# Redesigning a minibinder against 5-demethoxyubiquinone hydroxylase

The target was mitochondrial 5-demethoxyubiquinone hydroxylase.

Target sequence: MQASQARSLTCLVCRTHRYAAQAIRRSPLLARHASSEARRQAMIDRIIRVDHAGEVGADRIYAGQMAILGKTSVGSVIQEMWDQEKHHRETFERLVPERRVRPTVLLPVWNIAGFVLGASTALLGKEGAMACTVAVEESIGEHYNSQIRELLEDDPEEHAELLKIIKEFRDEELEHLDKGLEHDAEQAPMYSALSNVIKAGCSAAIWLSERI

Starting binder: RRRFRKAMKKLIKKIKEMFKELKKKKDNDDDDDDDGNGKLSPGAVISFLADFMILIFAVVEEL

Predicted starting complex, target first:
Amino acid sequence: MQASQARSLTCLVCRTHRYAAQAIRRSPLLARHASSEARRQAMIDRIIRVDHAGEVGADRIYAGQMAILGKTSVGSVIQEMWDQEKHHRETFERLVPERRVRPTVLLPVWNIAGFVLGASTALLGKEGAMACTVAVEESIGEHYNSQIRELLEDDPEEHAELLKIIKEFRDEELEHLDKGLEHDAEQAPMYSALSNVIKAGCSAAIWLSERI
Amino acid sequence: RRRFRKAMKKLIKKIKEMFKELKKKKDNDDDDDDDGNGKLSPGAVISFLADFMILIFAVVEEL
Repeated sequence: MQASQARSLTCLVCRTHRYAAQAIRRSPLLARHASSEARRQAMIDRIIRVDHAGEVGADRIYAGQMAILGKTSVGSVIQEMWDQEKHHRETFERLVPERRVRPTVLLPVWNIAGFVLGASTALLGKEGAMACTVAVEESIGEHYNSQIRELLEDDPEEHAELLKIIKEFRDEELEHLDKGLEHDAEQAPMYSALSNVIKAGCSAAIWLSERI
Repeated sequence: RRRFRKAMKKLIKKIKEMFKELKKKKDNDDDDDDDGNGKLSPGAVISFLADFMILIFAVVEEL
């Protein structure tokens, strides 16, 4: 009886699952609602995954800059911006499990890449480090703006918490951009080429983190 | 797996070459203000970052 009962329960579960799939296929309204809800969840997952990856990367960039320039006069400016990025990173590290988002598998890559980027540009001096900050913060700020538009177009009331966080962080990233410009970012040697390479890297990293 | 190891070995070689170039420029330059401020070549940093991005894509392909 126990073995027969176990086989019957297994068959019943399989049959019930098959019937539910058939009902979804036969009811276009149910399929459309399931698809719309899946699209919204995928949007939220993508936004939090990318923003978490971006804040991890930004944290590591400042860590790399501090490793080279920490004992120089600009070190206090970098530390101030890094402290704000630590708060940004901590916020998304809380949101990831809270919203049940899969973090990107590329986090170890971004940990290394961010530090390498920050340190290598800081080896060009203060102006190189600030040029890196300006390029990265501009890329992140533009991406945050596009996310804000997506969330507003979907449902501002449903996304109120996320909108508040992203708007606040976007504004703080723009403050970091302004600080970089104030500390001679545009005087970096080959500034336009350096900026364009960094922005291309940021765009590729965002694209990859949204998908992987 | 072979692409990843190949790309990593190539990048390690470039990192070593870049640090050798940086050390040679520092050793050859006396304490001149113009030379001291521009110790690393911006072209070397840009080339390194490009190669680093190539390694990152190789890592992604292995995933």

All structures and binding effects here were computed rather than measured, and may be mistaken.

## The second helix and its approach

The first mutant, V45Q with F52M, was predicted to impair binding relative to the starting design, which remained the current lead. On the binder's second helix, V45 had rested against target S120 and L124, and F52 against target I112, A113 and V116. The mutant could not be placed reliably; polar glutamine may have suited the surface around L124 poorly.

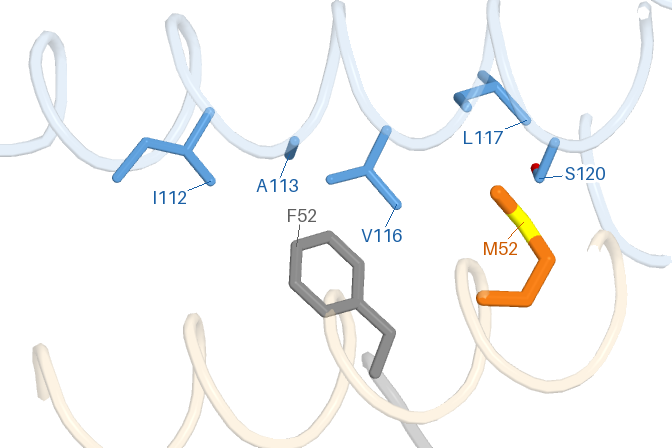
F52M overlaid on the earlier pose near target I112, A113 and V116, with the old side chain gray, the new one orange and target residues blue. Dashes in these pictures mark polar contacts in a single prediction; only those that persist from model to model count as bonds in the text.

Pairing V45W with F57M was also predicted to impair binding. Binder F57 had only grazed target A204 and L208, and no dependable arrangement emerged afterward. Tryptophan is hydrophobic but far larger than valine, so crowding near target L124 was one possible cause.

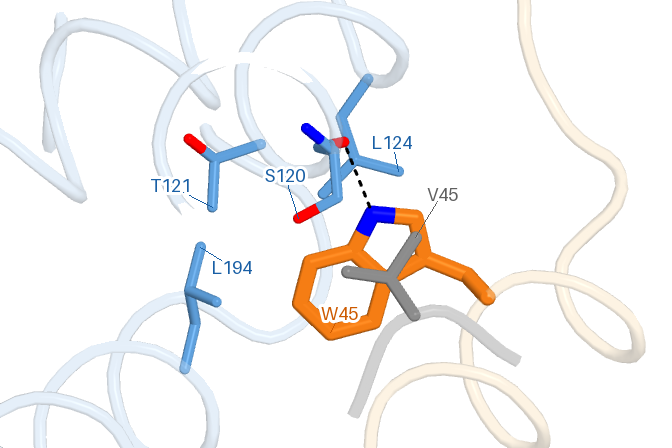
V45W beside target S120, T121, L124 and L194.

P42L with V60I gave weaker predicted binding. Binder P42 had met target P189 and M190, while V60, at the helix's other end, had met target L106 and L208. Both substitutions added bulk that may not have fitted, but the new contacts were uncertain.

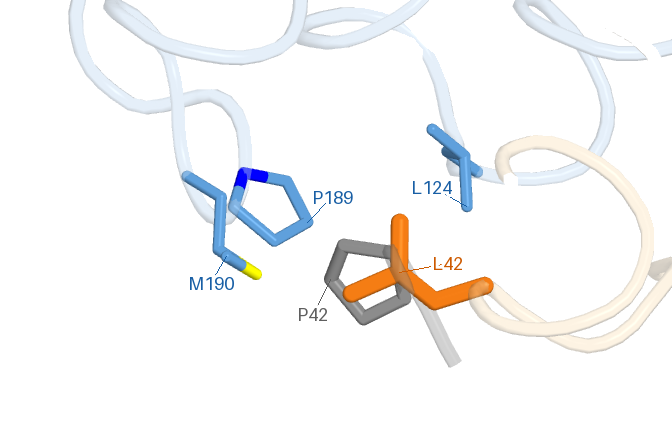
P42L near target L124, P189 and M190.

L40I and I56R together were predicted to impair binding. Binder loop residue L40 had lain against target L123, and I56 against target V109 and W110. The mutant lacked a trustworthy placement. Burying arginine's charge among hydrophobic side chains is usually costly, making I56R the likelier culprit.

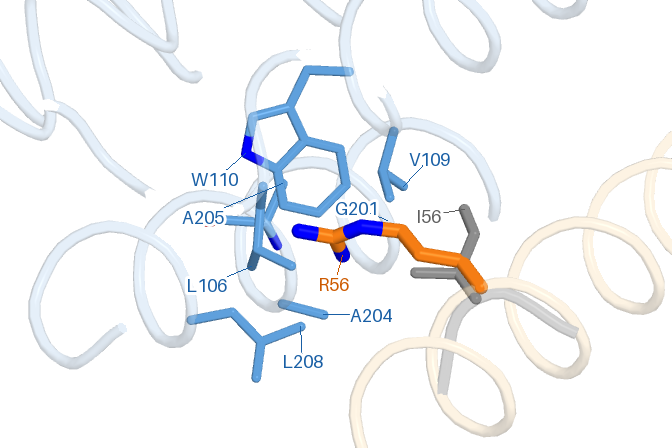
I56R overlaid on the earlier pose, among target residues including L106, V109, W110 and L208.

The combination of A50I and F52L was predicted to improve binding greatly. Binder A50 had made no consistent contact, whereas I50 reached target V197. The smaller L52 gave up the ring's packing and merely brushed target V116. The new hydrophobic contact may have outweighed that loss, or leucine may have let the helix settle better. Both substitutions were carried forward in the current lead.

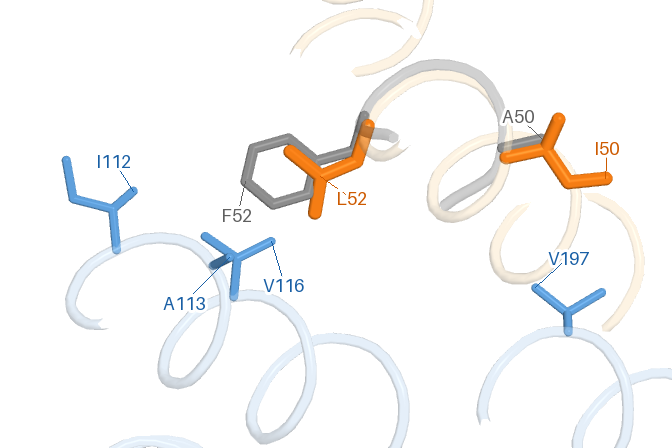
F52L and A50I with target I112, A113, V116 and V197.

Against this lead, P42A with F48I was predicted to impair binding. A42 kept proline's target partners, L124, P189 and M190, but I48 only skimmed target V116, where F48 had covered V116 and S120. Binder L52 gained packing on V116, yet K39 left target L124, I50 left V197, and L40 lost its backbone hydrogen bond to L123. Removing the aromatic ring seemed the more disruptive change.

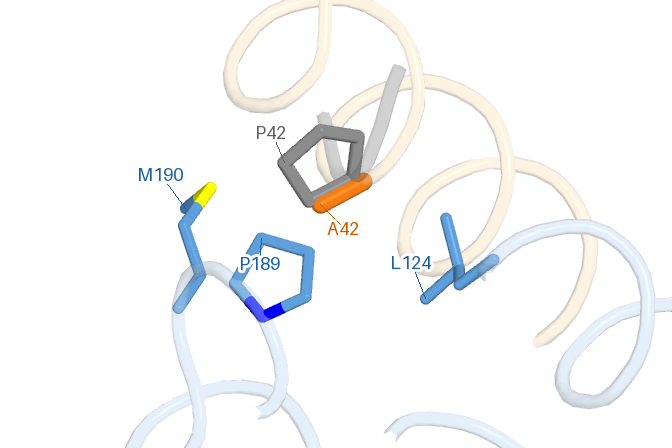
P42A beside target L124, P189 and M190.

## The edges and the hydrophobic face

L22Y with L63W was predicted to impair binding severely. L22, in the binder's first helix, had lightly touched target L123, and the terminal L63 had just reached target V105 and L106. Perhaps these edges lacked room for aromatic rings, though the modelled complex was too uncertain to show it.

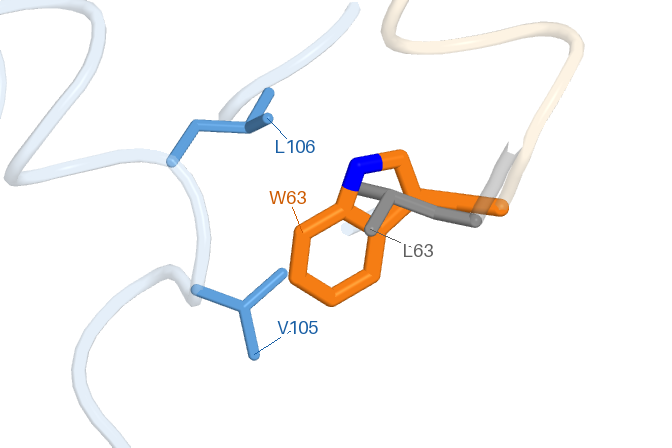
L63W near target V105 and L106.

For P42L with I46L, predicted binding fell sharply. Binder P42 had nestled against target L124, P189 and M190, and I46 against target M190, A193 and L194. No convincing placement remained. Leucine at 42 had now appeared in two weaker mutants, suggesting a poor fit, although the altered branching at 46 could also have mattered.

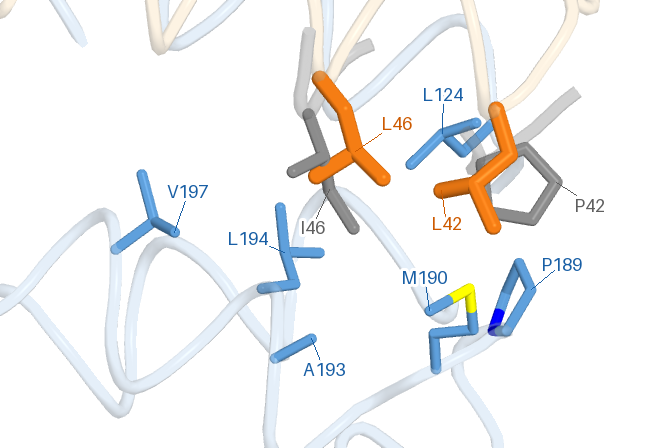
P42L and I46L among target L124, P189, M190, A193, L194 and V197.

Introducing I56F and F57W was predicted to impair binding greatly. In the current lead, I56 contacted target V109 and W110, and F57 now sat firmly on target A204 and L208. Enlarging both neighbors may have held the helix off the surface, consistent with the mutant's ill-defined position.

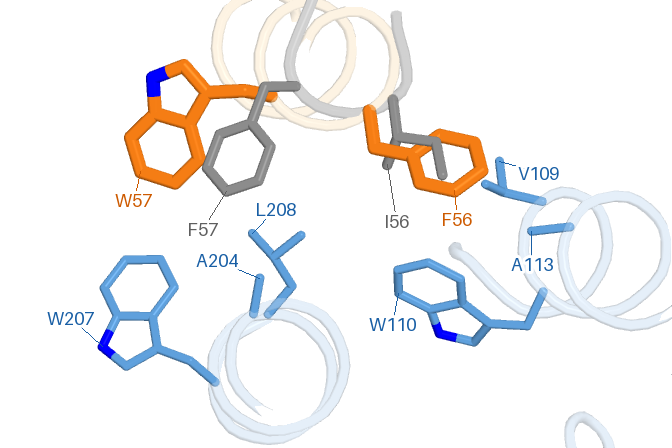
I56F and F57W with target V109, W110, A113, A204, W207 and L208.

V45N with I46W likewise brought a large predicted loss of binding. V45's packing on target S120 and L124, and I46's on target M190, A193 and L194, gave way to an unreliable model. Asparagine added polarity and tryptophan added bulk, and either could have disturbed this mostly nonpolar patch.

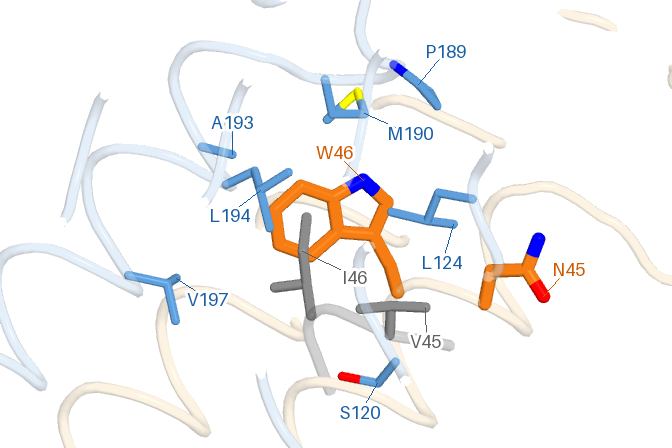
I46W and V45N among target residues including S120, L124, M190 and L194.

## The connecting loop and its neighbors

G38K with L40I was predicted to improve binding greatly. K38 lost glycine's faint contact with target L123. I40 gave up the backbone hydrogen bond to L123 but packed against both L123 and L124.

Farther away, binder F4, L11 and I12 gained target V105, V109 and P108, respectively, while binder K39 released L124 and V60 released L106 and L208. The altered loop may have seated the first helix more fully, though neither substitution was tested alone. Both joined A50I and F52L in the current lead.

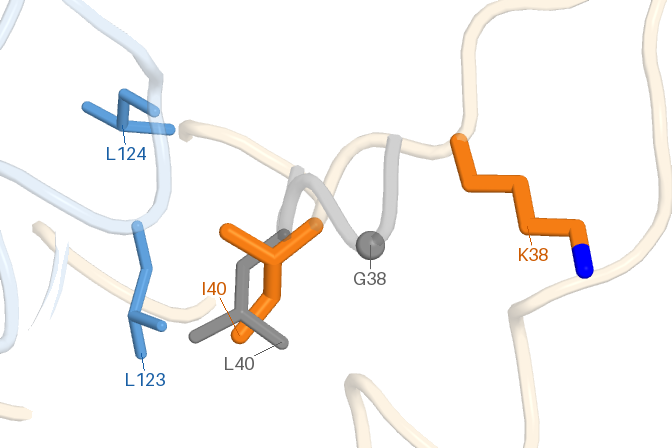
L40I and G38K beside target L123 and L124.

P42G with G43K left predicted binding essentially unchanged, and the current lead stayed. G42 only brushed target L124, P189 and M190, and K43, like the glycine before it, scarcely reached M190. Binder F19 gained target L123 while M53 lost target A200. Proline's packing thus appeared dispensable, at least in this pairing.

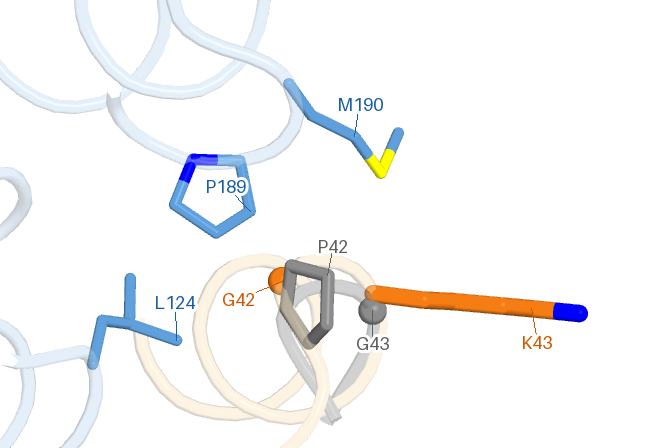
P42G and G43K near target L124, P189 and M190.

## Across both helices

F19Y with L52I was predicted to impair binding severely. Binder F19 had covered target V116, A119 and S120, and L52 had grazed A113 and V116; neither replacement held a consistent contact. Binder F4, L11 and I12 also disengaged, although V60 regained target L106 and L208. Tyrosine's hydroxyl may have been hard to bury, but a contribution from L52I could not be excluded.

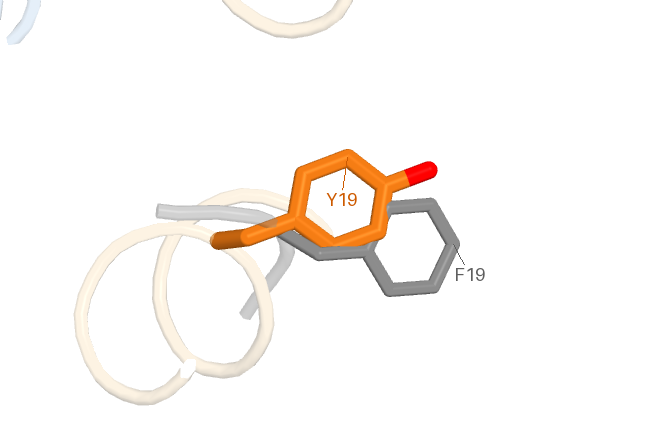
F19Y with the old binder overlaid on the new pose, and no target residue near enough to draw.

Combining G43F and I50M made little difference to predicted binding, and neither was kept. F43 made fuller contact with target M190 than glycine had, while M50 preserved isoleucine's contact with target V197. Position 50 seemed to accept another sizeable hydrophobic side chain, and the extra packing at 43 brought no evident net benefit.

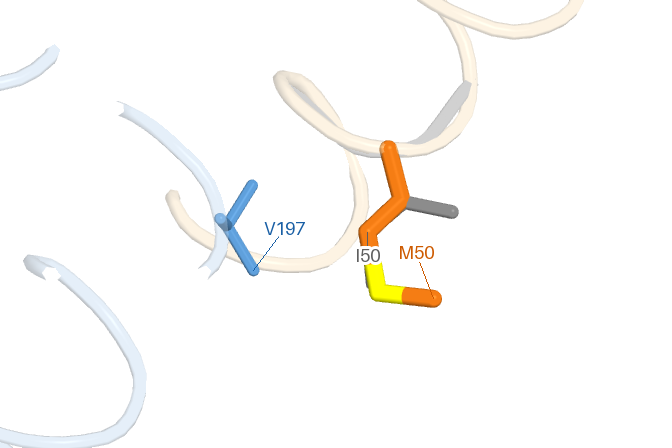
I50M beside target V197.

P42G with F48I was predicted to impair binding greatly. G42 loosened on target P189 and M190, and I48 lost target S120 and only grazed V116. Binder F4, L11 and I12 lost their recently gained contacts, despite added packing by L52 and V60. Because P42G had been tolerated alongside G43K, suspicion again fell on losing the F48 ring.

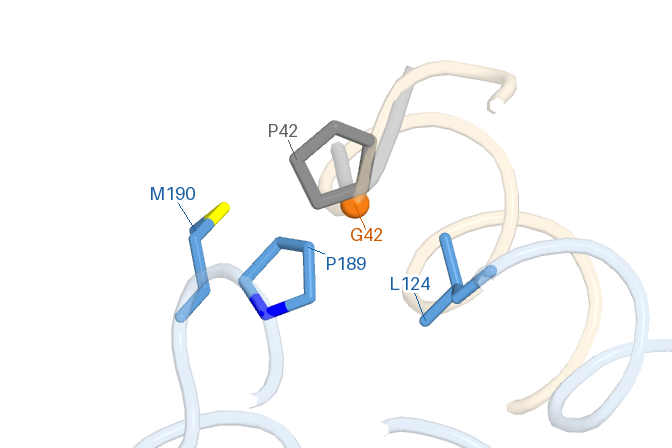
P42G with target L124, P189 and M190.

With K16V and F57W, predicted binding dropped steeply. Binder K16 had leaned on target I112, presumably through its hydrocarbon stem, and F57 on target A204, W207 and L208. Neither replacement stayed in contact, and binder F4, L11 and I12 disengaged as V60 returned to the surface. Both mutants containing F57W had fared badly, hinting that tryptophan was too large there.

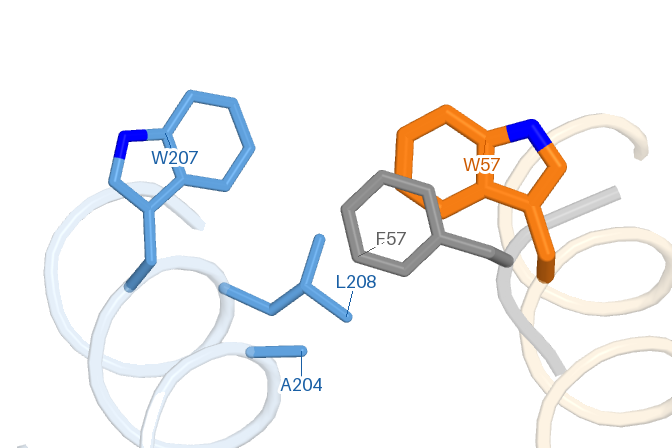
F57W near target A204, W207 and L208.

F48S with M53E was predicted to impair binding. S48 lost the ring's contacts with target V116 and S120, and E53 kept target G201 but lost A200. Binder M8 and L52 gained packing, while F4, I12 and K16 lost some. Both substitutions traded hydrophobic surface for polar groups, a plausible cost. The contacts did not explain why the loss was milder than for P42G with F48I.

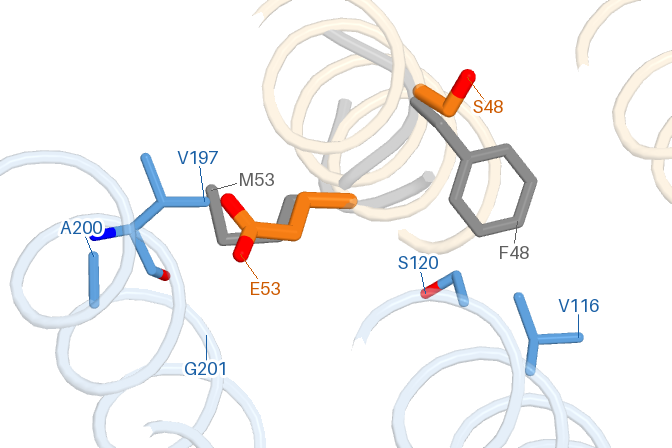
M53E and F48S with target V116, S120, V197, A200 and G201.

## The whole interface

The best design carried G38K, L40I, A50I and F52L. It had a confidently modelled interface and was predicted to bind far better than the start.

Final binder: RRRFRKAMKKLIKKIKEMFKELKKKKDNDDDDDDDGNKKISPGAVISFLIDLMILIFAVVEEL

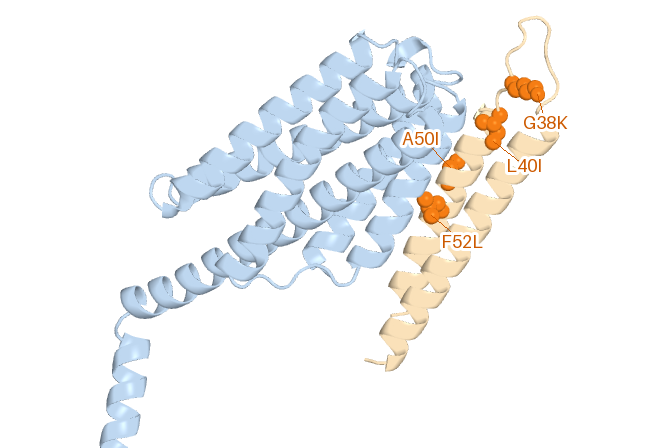
The final complex, with the target pale blue, the binder pale orange and the side chains differing from the start as orange spheres.

The predictions favored a broad hydrophobic face built from both binder helices. On the first, F4, L11, I12, I15, K16 and F19 followed the target from V105 to S120, while L22, K26 and the loop's I40 gathered around target L123. On the second, the favored pattern was compact V45, aliphatic I46, L49 and I56, phenylalanine at 48 and 57, methionine at 53, and isoleucine or methionine at 50 to reach target V197. Leucine sufficed at 52, and position 43 tolerated very different side chains.

Since substitutions always came in pairs, the lessons for single positions remained inferences. The predictions argued against polar or charged groups at binder positions 19, 45, 48, 53 and 56, removal of the F48 ring, leucine at 42, and tryptophan at 45, 46 or 57. They favored nonpolar side chains sized to reach the target while letting both helices lie against it.